# A nanobody against ubiquitin-related modifier 1

The surface this nanobody covers is a patch of hydrophobic β-strand side chains, bordered by loops that offer charged groups and exposed backbone. It belongs to the ubiquitin-related modifier 1 homolog of Aculeata, the ants, bees and stinging wasps.

Target sequence: MSIESSSVPVIIEFGGGAELLFDKKKKHSVDLPGNEWTIQKLLFWIKDNLLKERPELFMQGDTVRPGILVLVNDTDWELLGESNYNINSGDTILFISTLHGG

Starting nanobody: QVQLVESGGGLVQPGGSLRLSCAASGFTISDYPMGWYRQAPGKQRELVARFIIGPRISYADSVKGRFTISGDNAKNTVYLQMNSLKPEDTAVYYCNAILLPHDLDYPPEYYWGQGTQVTVSS

A model of the two together, with the target as the first chain:
């Protein structure tokens, strides 16, 4: 067990069908260990800790698949620096997609 | 064909009110994020208000308490009620829809109306 001097509490949400990749669980309240979290770092954490399906269904390279809409506190991440956004304590990050159930 | 048509802009004195309408066709307004952006001369287009998913609504800090977004599914129309207008609210207001793709290898498609001018001046 690593002892962390800090953590960053966040809410991670999935909607529009994206939750199907996460055993249909839409809302995840998590304490990210340590500090200095960007959304890019978060994506790899989600892949390793929450994702229940093959990684390519959620990620492409070091970012989300093109069709996934990302909102930080309801603001398009496009306005906030995208994957380079520095996550703050209490942030809600929402991933929205339309997934085929087939 | 996706089409968004704004109306309701105009000239109003500070403290006044306007109601903008966005009639949508080619999709159902409740299926996708929809909202209002604005662009003042020489400035970047900015989010004003948006329906995100279900009943979830987001407002820019500068308009909270003064502007209200609403929808009428029967008319497939989204509204922006703007109260207590200030000169800083002067801009072209654009209706926006974000159509999420079924094939996630393609990005969401952003659709915009033609814009409607709102001018707040004495």
């Amino acid at each position: 067990m690593s002892i962390e001097s800090s953590s960053v509490p966040v809410i991670i949400e999935f909607g529009g069908g994206a939750e199907l990749l996460f055993d249909k669980k839409k809302k995840h309240s998590v304490d990210l260990p340590g500090n200095e979290w960007t959304i890019q770092k978060l994506l790899f954490w989600i892949k390793d800790n929450l994702l229940k399906e093959r990684p390519e269904l959620f990620m492409q390279g070091d970012t989300v698949r093109p069709g996934i809409l990302v909102l930080v506190n309801d603001t398009d991440w496009e306005l906030l620096g995208e994957s380079n956004y520095n996550i703050n304590s209490g942030d809600t990050i929402l991933f929205i997609s339309t997934l085929h159930g087939g | 064909q996706v089409q968004l048509v704004e109306s309701g802009g105009g000239l109003v004195q500070p403290g006044g009110s306007l109601r903008l309408s966005c009639a949508a066709s080619g999709f159902t307004i409740s299926d996708y994020p929809m909202g209002w952006y604005r662009q003042a001369p020489g400035k970047q287009r900015e989010l004003v208000a948006r329906f995100i998913i279900g009943p979830r609504i987001s407002y820019a800090d500068s308009v909270k308490g003064r502007f209200t977004i609403s929808g009428d599914n029967a008319k497939n129309t989204v509204y922006l009620q703007m109260n207590s207008l200030k000169p800083e609210d002067t801009a072209v207001y654009y209706c926006n829809a974000i159509l999420l793709p079924h094939d996630l290898d393609y990005p969401p498609e952003y659709y915009w109306g033609q814009g409607t001018q709102v001018t707040v001046s004495s």

Numbering is sequential along each chain, with no antibody scheme applied. At the start, the binder's CDR2 meets target Leu71, Ile96, Glu13, Asp74 and Asp76, while CDR3 lies over target Leu69 and the loop from Arg65 to Gly67.

Every structure and outcome here is computed, and none is measured at the bench. Each mutant carries substitutions in the binder and is compared with the running best, initially the starting nanobody.

## CDR3 and the surface around target Leu69

The modeled complex suggests that L100I/Y106W/Y110F greatly loosens binding. In the running best, binder Leu100 rests against target Leu69 and Ile96, Tyr106 shares a backbone hydrogen bond with target Gly67, and Tyr110 grazes target Leu69, Asp76 and Glu78. The mutant cannot be placed reliably, so its contacts are unknown. Isoleucine branches closer to the backbone than leucine and may fit the hydrophobic patch less well.

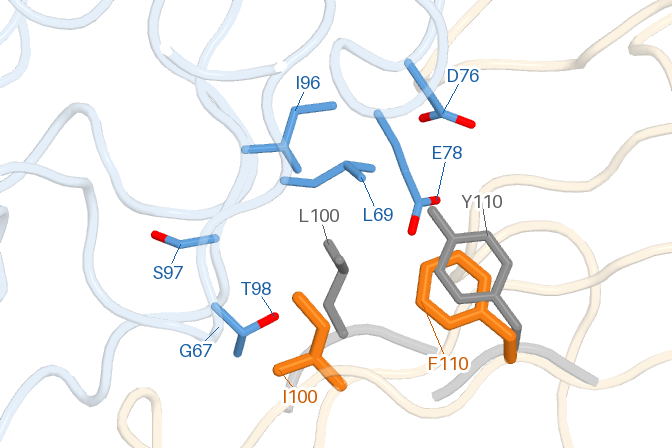
L100I and Y110F laid onto the earlier pose near target Leu69, Asp76, Glu78 and Ile96, with old side chains gray, new ones orange and target residues blue. Only one of the repeated predictions is pictured each time, with dashes for its possible hydrogen bonds; the description keeps to bonds found in a majority of the models.

With P33V/Y106T/Y110F, the binder is predicted to rank below the running best. Binder Pro33, in CDR1, only brushes target Leu69, and phenylalanine at 110 removes a hydroxyl near the target's acids. The mutant's position is uncertain, and these faint original contacts do not explain the loss.

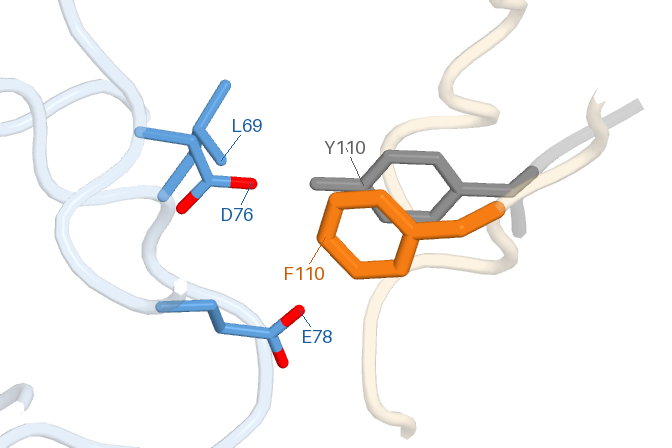
Y110F beside target Leu69, Asp76 and Glu78.

I98V/D103I/Y106P gives a large loss in predicted affinity, with no dependable binding geometry. Valine shortens binder Ile98, which lies against target Leu69, while Asp103 has no steady partner to lose. Proline at 106 removes a backbone NH and restricts the loop, which could reshape CDR3.

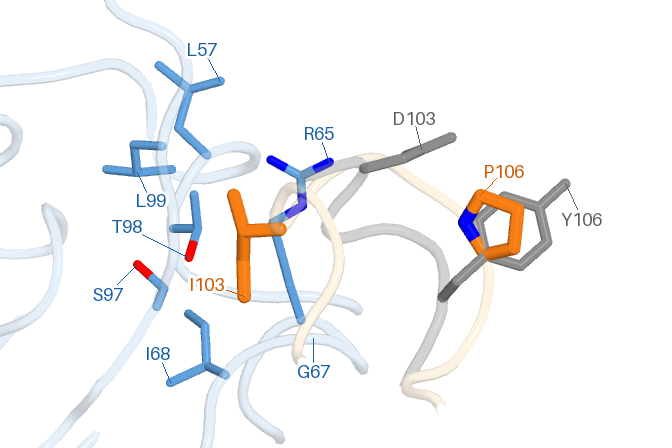
D103I and Y106P laid onto the earlier pose near target Arg65, Gly67 and Leu99.

## CDR2, CDR3 and the target's loops

Modeling suggests that I57K/S58K/P108H weakens binding sharply. Binder Ile57 has no lasting contact, but Ser58 sits against target Asp74 and Pro108 against target Gly67. Lysine might seem a natural partner for aspartate, yet no clear complex emerges. The longer side chains at 58 and 108 may be awkward to accommodate.

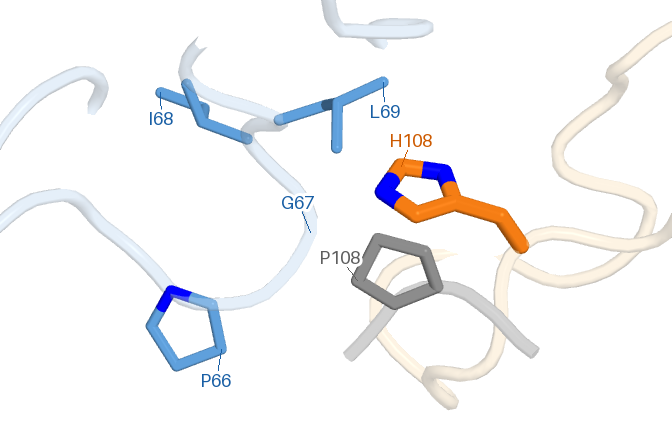
P108H beside target Pro66, Gly67, Ile68 and Leu69.

R50P/Y106R likely places the binder far below the running best, and the model finds no trustworthy arrangement. Binder Arg50 forms a salt bridge with target Asp76, which proline cannot replace, and proline also tends to disrupt β-strands. Arginine at 106 adds positive charge near target Arg65. Either substitution could be responsible.

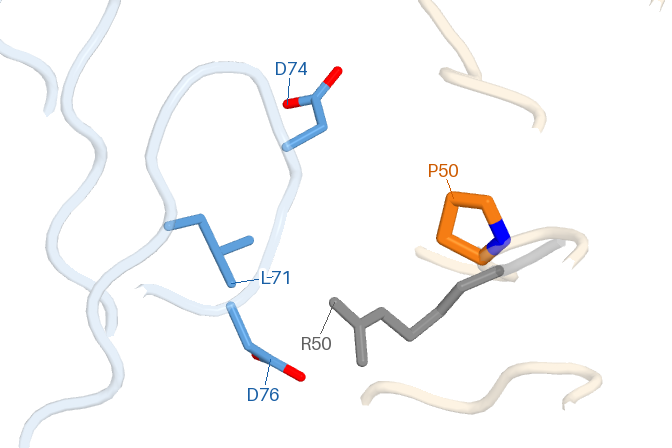
R50P laid onto the earlier pose near target Leu71, Asp74 and Asp76.

For I98V/L100H/P107Y, computed affinity falls steeply and the docking is unresolved. Both binder Ile98 and Leu100 cover target Leu69, and here one shrinks while the other turns polar, probably weakening that hydrophobic contact. Tyrosine also replaces the compact Pro107 ring that lies against target Pro66.

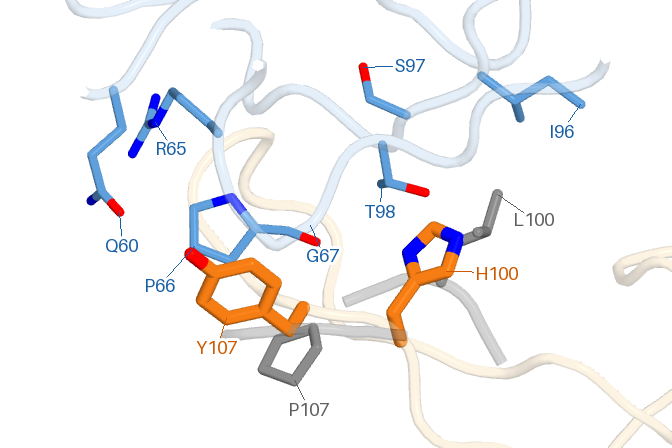
L100H and P107Y laid onto the earlier pose near target Pro66, Gly67 and Ile96.

The model suggests that I98V/H102F makes binding much weaker. Binder His102 leans on target His100, with a hydrogen bond involving backbone, and phenylalanine keeps a ring but loses its polar nitrogens. No reliable complex is available to inspect. I98V recurs in these losses, but never alone, so its share is unknown.

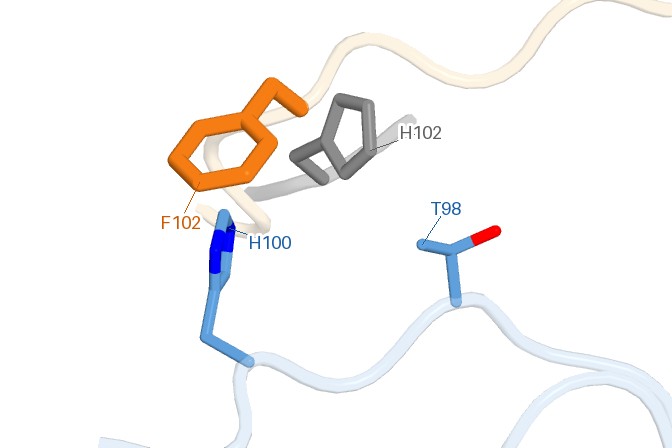
H102F laid onto the earlier pose near target Thr98 and His100.

With I53L/S58I, the predicted ranking drops far below the running best, and the binder's placement is unclear. Leucine changes the shape of binder Ile53, which contacts target Ile96. Isoleucine at 58 puts a bulky hydrocarbon beside target Asp74, where a small polar group plausibly suits the carboxylate better.

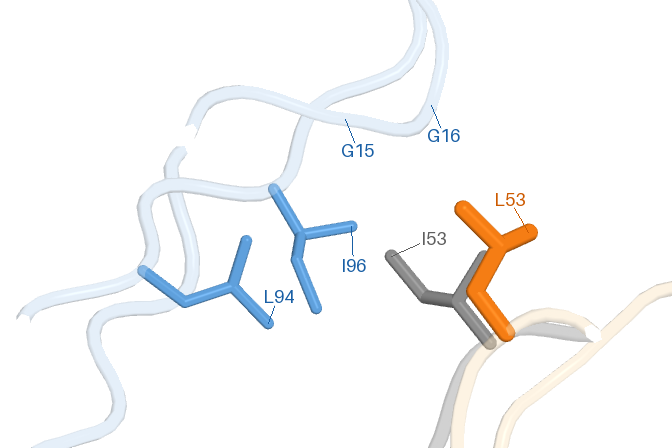
I53L laid onto the earlier pose near target Gly15, Gly16, Leu94 and Ile96.

## The acidic edge and its neighboring contacts

D105G/Y106L/Y110R brings a gain in predicted affinity. Where binder Tyr110 makes only glancing contact, Arg110 lies against target Asp76 and Glu78 and forms salt bridges with them. Binder Trp112 also reaches target Leu79, and Leu104 gains a hydrogen bond involving backbone with target Arg65.

There are costs. Binder Gly105 gives up the salt bridge to target Arg65, Leu106 lacks the backbone bond to target Gly67, and Pro101 and Leu104 lose some packing. Matching the acidic edge with a positive charge is the likeliest source of the gain, although it is not isolated. All three substitutions carry forward into the new running best.

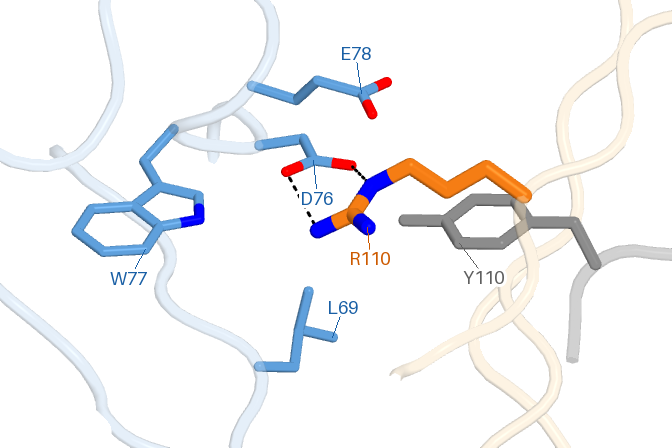
Y110R beside target Leu69, Asp76, Trp77 and Glu78.

The prediction for I52K/I98A/L100T is much looser binding, with no settled orientation. Lysine replaces binder Ile52 next to target Asp74. Alanine and threonine cut back the side chains covering target Leu69 and, for Leu100, target Thr98. Any charge pairing at 52 seems unable to compensate for the lost hydrophobic surface.

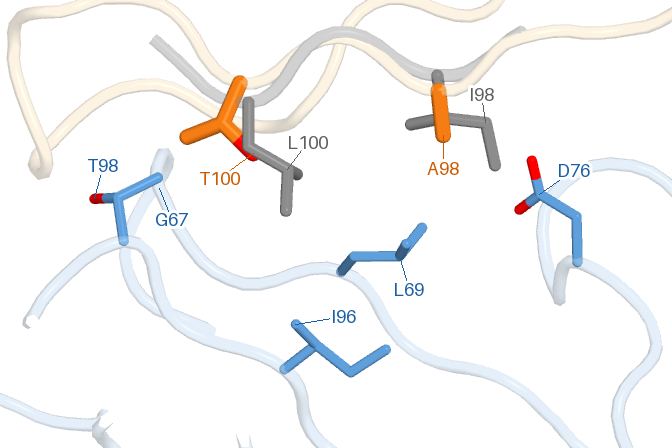
L100T and I98A laid onto the earlier pose near target Leu69, Ile96 and Thr98.

With S58R/P107V/R110H, the binder likely ranks far below the running best, and its contacts cannot be assigned. Binder Ser58, now hydrogen-bonded to target Asp74, becomes much larger, while Pro107 has only a faint contact with target Pro66 to lose. Histidine is shorter than arginine and mostly neutral, so it probably cannot sustain the salt bridges at 110.

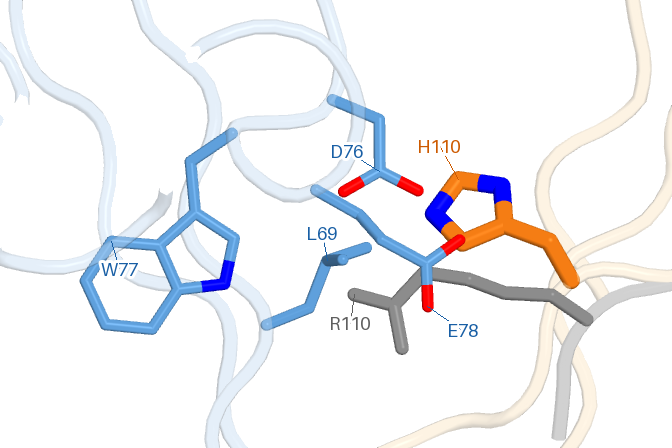
R110H laid onto the earlier pose near target Asp76, Trp77 and Glu78.

S58A/L104G/R110Y shows a large drop in computed affinity and no well-defined complex. It removes the binder hydroxyl that bonds to target Asp74, the leucine side chain against target Arg65 and Leu99, and the charge facing target Asp76 and Glu78. Glycine can still make backbone bonds, but may leave the loop too mobile to hold them.

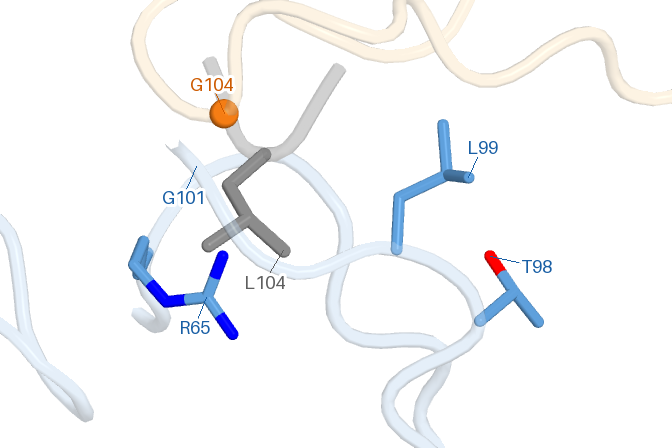
L104G beside target Arg65, Thr98, Leu99 and Gly101.

## The target's Arg65 loop and central strands

The modeled complex suggests that P33L/I52G/P108I tightens binding. Binder Pro108 contacts target Leu69, whereas Ile108 covers both Gly67 and Leu69 and adds a backbone hydrogen bond with target Pro66. Replacing proline frees a backbone NH, which plausibly explains that bond. Binder Leu33 remains marginal, and Gly52 loses the contact with target Asp74.

Elsewhere, binder Leu100 reaches target Ile96, Pro101 meets target Gly67, and Leu104 meets target Leu57 while losing its backbone bond to Gly67. Binder Ile53 leaves target Gly15. Position 108 offers the clearest explanation, but the gain belongs to the whole set, which becomes the running best.

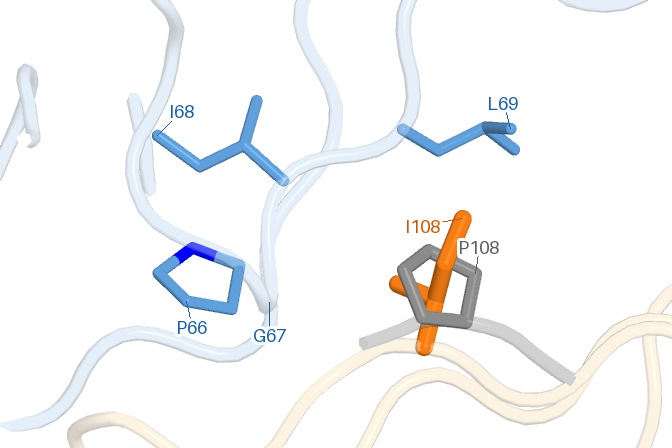
P108I beside target Pro66, Gly67, Ile68 and Leu69.

L33N/H102L/L104G is predicted to rank far below the running best, without a reliable placement. Binder Leu33 and His102 only skim target Leu69 and Thr98, respectively. The more substantial deletion is the Leu104 side chain against target Leu57 and Arg65, which may help anchor the tip of CDR3.

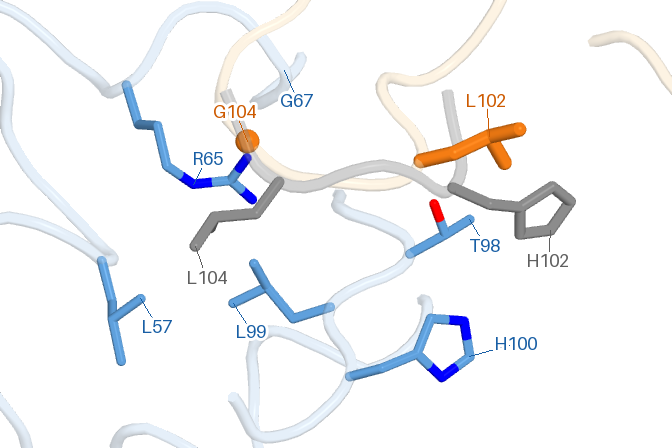
L104G and H102L laid onto the earlier pose near target Leu57, Arg65, Thr98 and His100.

For S58K/L104V/G105S, predicted affinity falls. Binder Lys58 trades serine's hydrogen bond for a salt bridge with target Asp74, and Arg50 also pairs with that aspartate. However, binder Arg56 loses its bridges to target Glu13 and Asp74. Val104 keeps target Arg65 but exchanges Leu57 for Leu99, and Ser105 stays peripheral. The lysine may displace an existing partner, so a new salt bridge need not be a net gain.

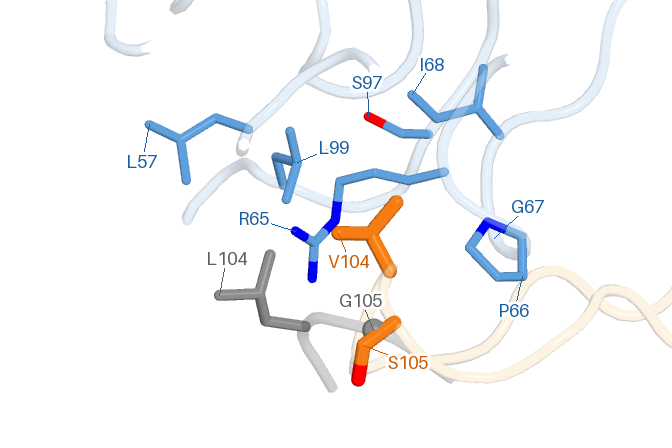
L104V and G105S near target Leu57, Arg65, Pro66 and Leu99.

Modeling suggests that G52I/P55L strengthens binding. Neither binder Gly52 nor Pro55 has a steady contact, whereas the restored Ile52 lies against target Leu71, Asp74 and Leu94, and Leu55 joins it on Leu94. Binder Ile108 adds target Ile68, while Ile53 leaves target Ile96. Covering the strand leucines with aliphatic side chains probably drives the gain, and it hints that the earlier glycine was merely tolerated. Both substitutions enter the running best.

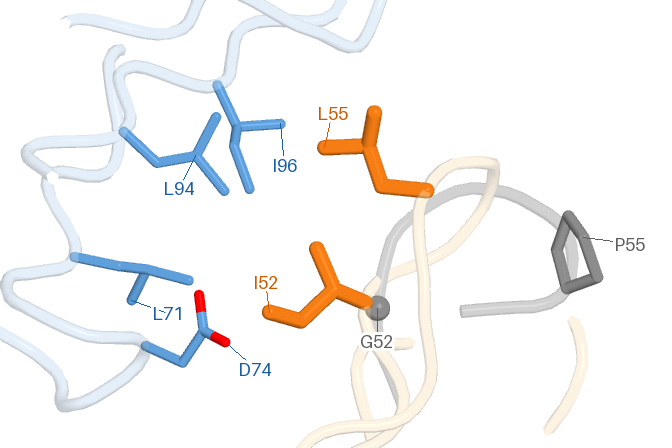
G52I and P55L beside target Leu71, Asp74, Leu94 and Ile96.

With L100Q/G105Q/R110H, the binder likely ranks far below the running best. Binder Gln100 keeps target Thr98 and hydrogen-bonds to the backbone of target Ile96, but loses leucine's packing against Leu69 and Ile96. His110 still touches target Glu78, with a hydrogen bond to Asp76 in place of the salt bridges. Gln105 remains marginal, binder Pro101 leaves target Gly67, and Leu104 gains target Thr98. The new hydrogen bonds appear to be poor compensation for hydrophobic burial and charge pairing.

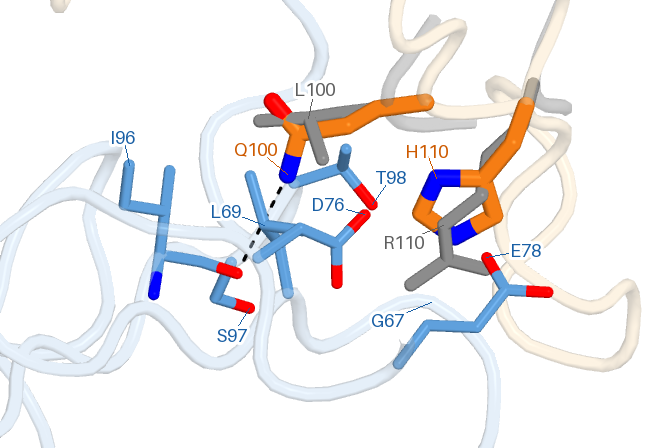
L100Q and R110H near target Leu69, Asp76, Glu78 and Ile96.

R56N/I98W/P107F gives a large loss in predicted affinity and an uncertain complex. Asparagine lacks the reach and charge with which binder Arg56 bridges target Glu13 and Asp74. Tryptophan at 98 may be too bulky against target Leu69, and phenylalanine removes a backbone constraint at 107, which scarcely meets target Pro66.

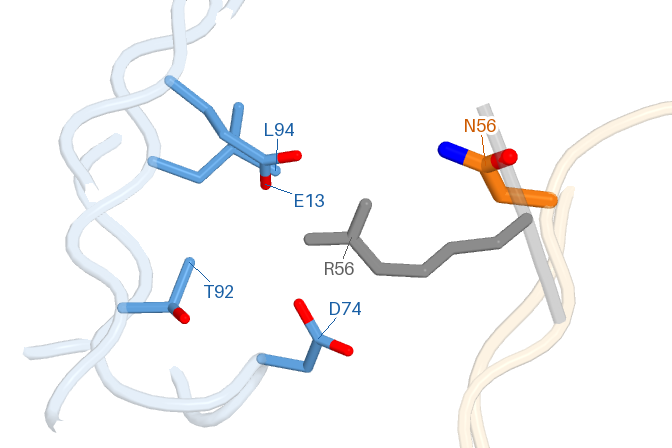
R56N laid onto the earlier pose near target Glu13, Asp74, Thr92 and Leu94.

## The whole interface

The best design overall carries P33L/P55L/D105G/Y106L/P108I/Y110R, with position 52 back to isoleucine. It is predicted to bind far better than the start, and its interface is modeled with confidence.

Final nanobody: QVQLVESGGGLVQPGGSLRLSCAASGFTISDYLMGWYRQAPGKQRELVARFIIGLRISYADSVKGRFTISGDNAKNTVYLQMNSLKPEDTAVYYCNAILLPHDLGLPIERYWGQGTQVTVSS

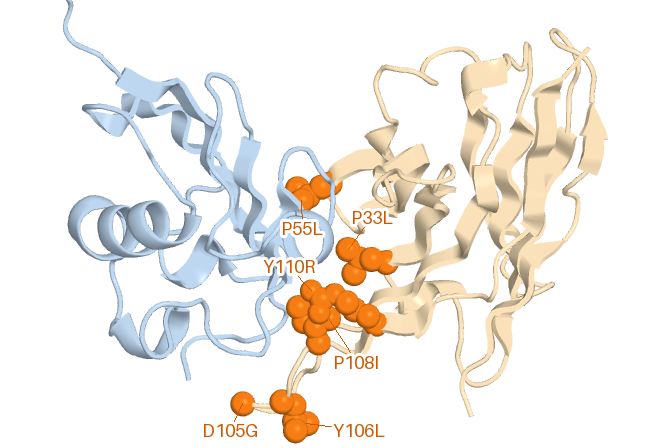
The whole final complex, with the target pale blue, the binder pale orange and side chains that differ from the start as orange spheres.

The predictions favor aliphatic side chains over the target's hydrophobic center. Binder Ile98, Leu100 and Ile108 cover target Leu69, with Leu100 extending to Ile96. Binder Ile52 covers target Leu71 and shares Leu94 with Leu55. At the margins, binder Leu104 lies against target Arg65 and Leu99, and framework Tyr37 and Trp112 meet target Leu79.

For the acidic residues, the models favor long, positive side chains at particular sites: binder Arg56 for target Glu13 and Asp74, and Arg110 for target Asp76 and Glu78. Position 58 seems best kept a small hydrogen-bonding serine beside target Asp74.

Since substitutions always come in groups, the warnings are inferences. The predictions argue against shrinking binder residue 98 or 104, adding great bulk at 98, making 100 polar, crowding 58, or removing the positive charge at 56 or 110.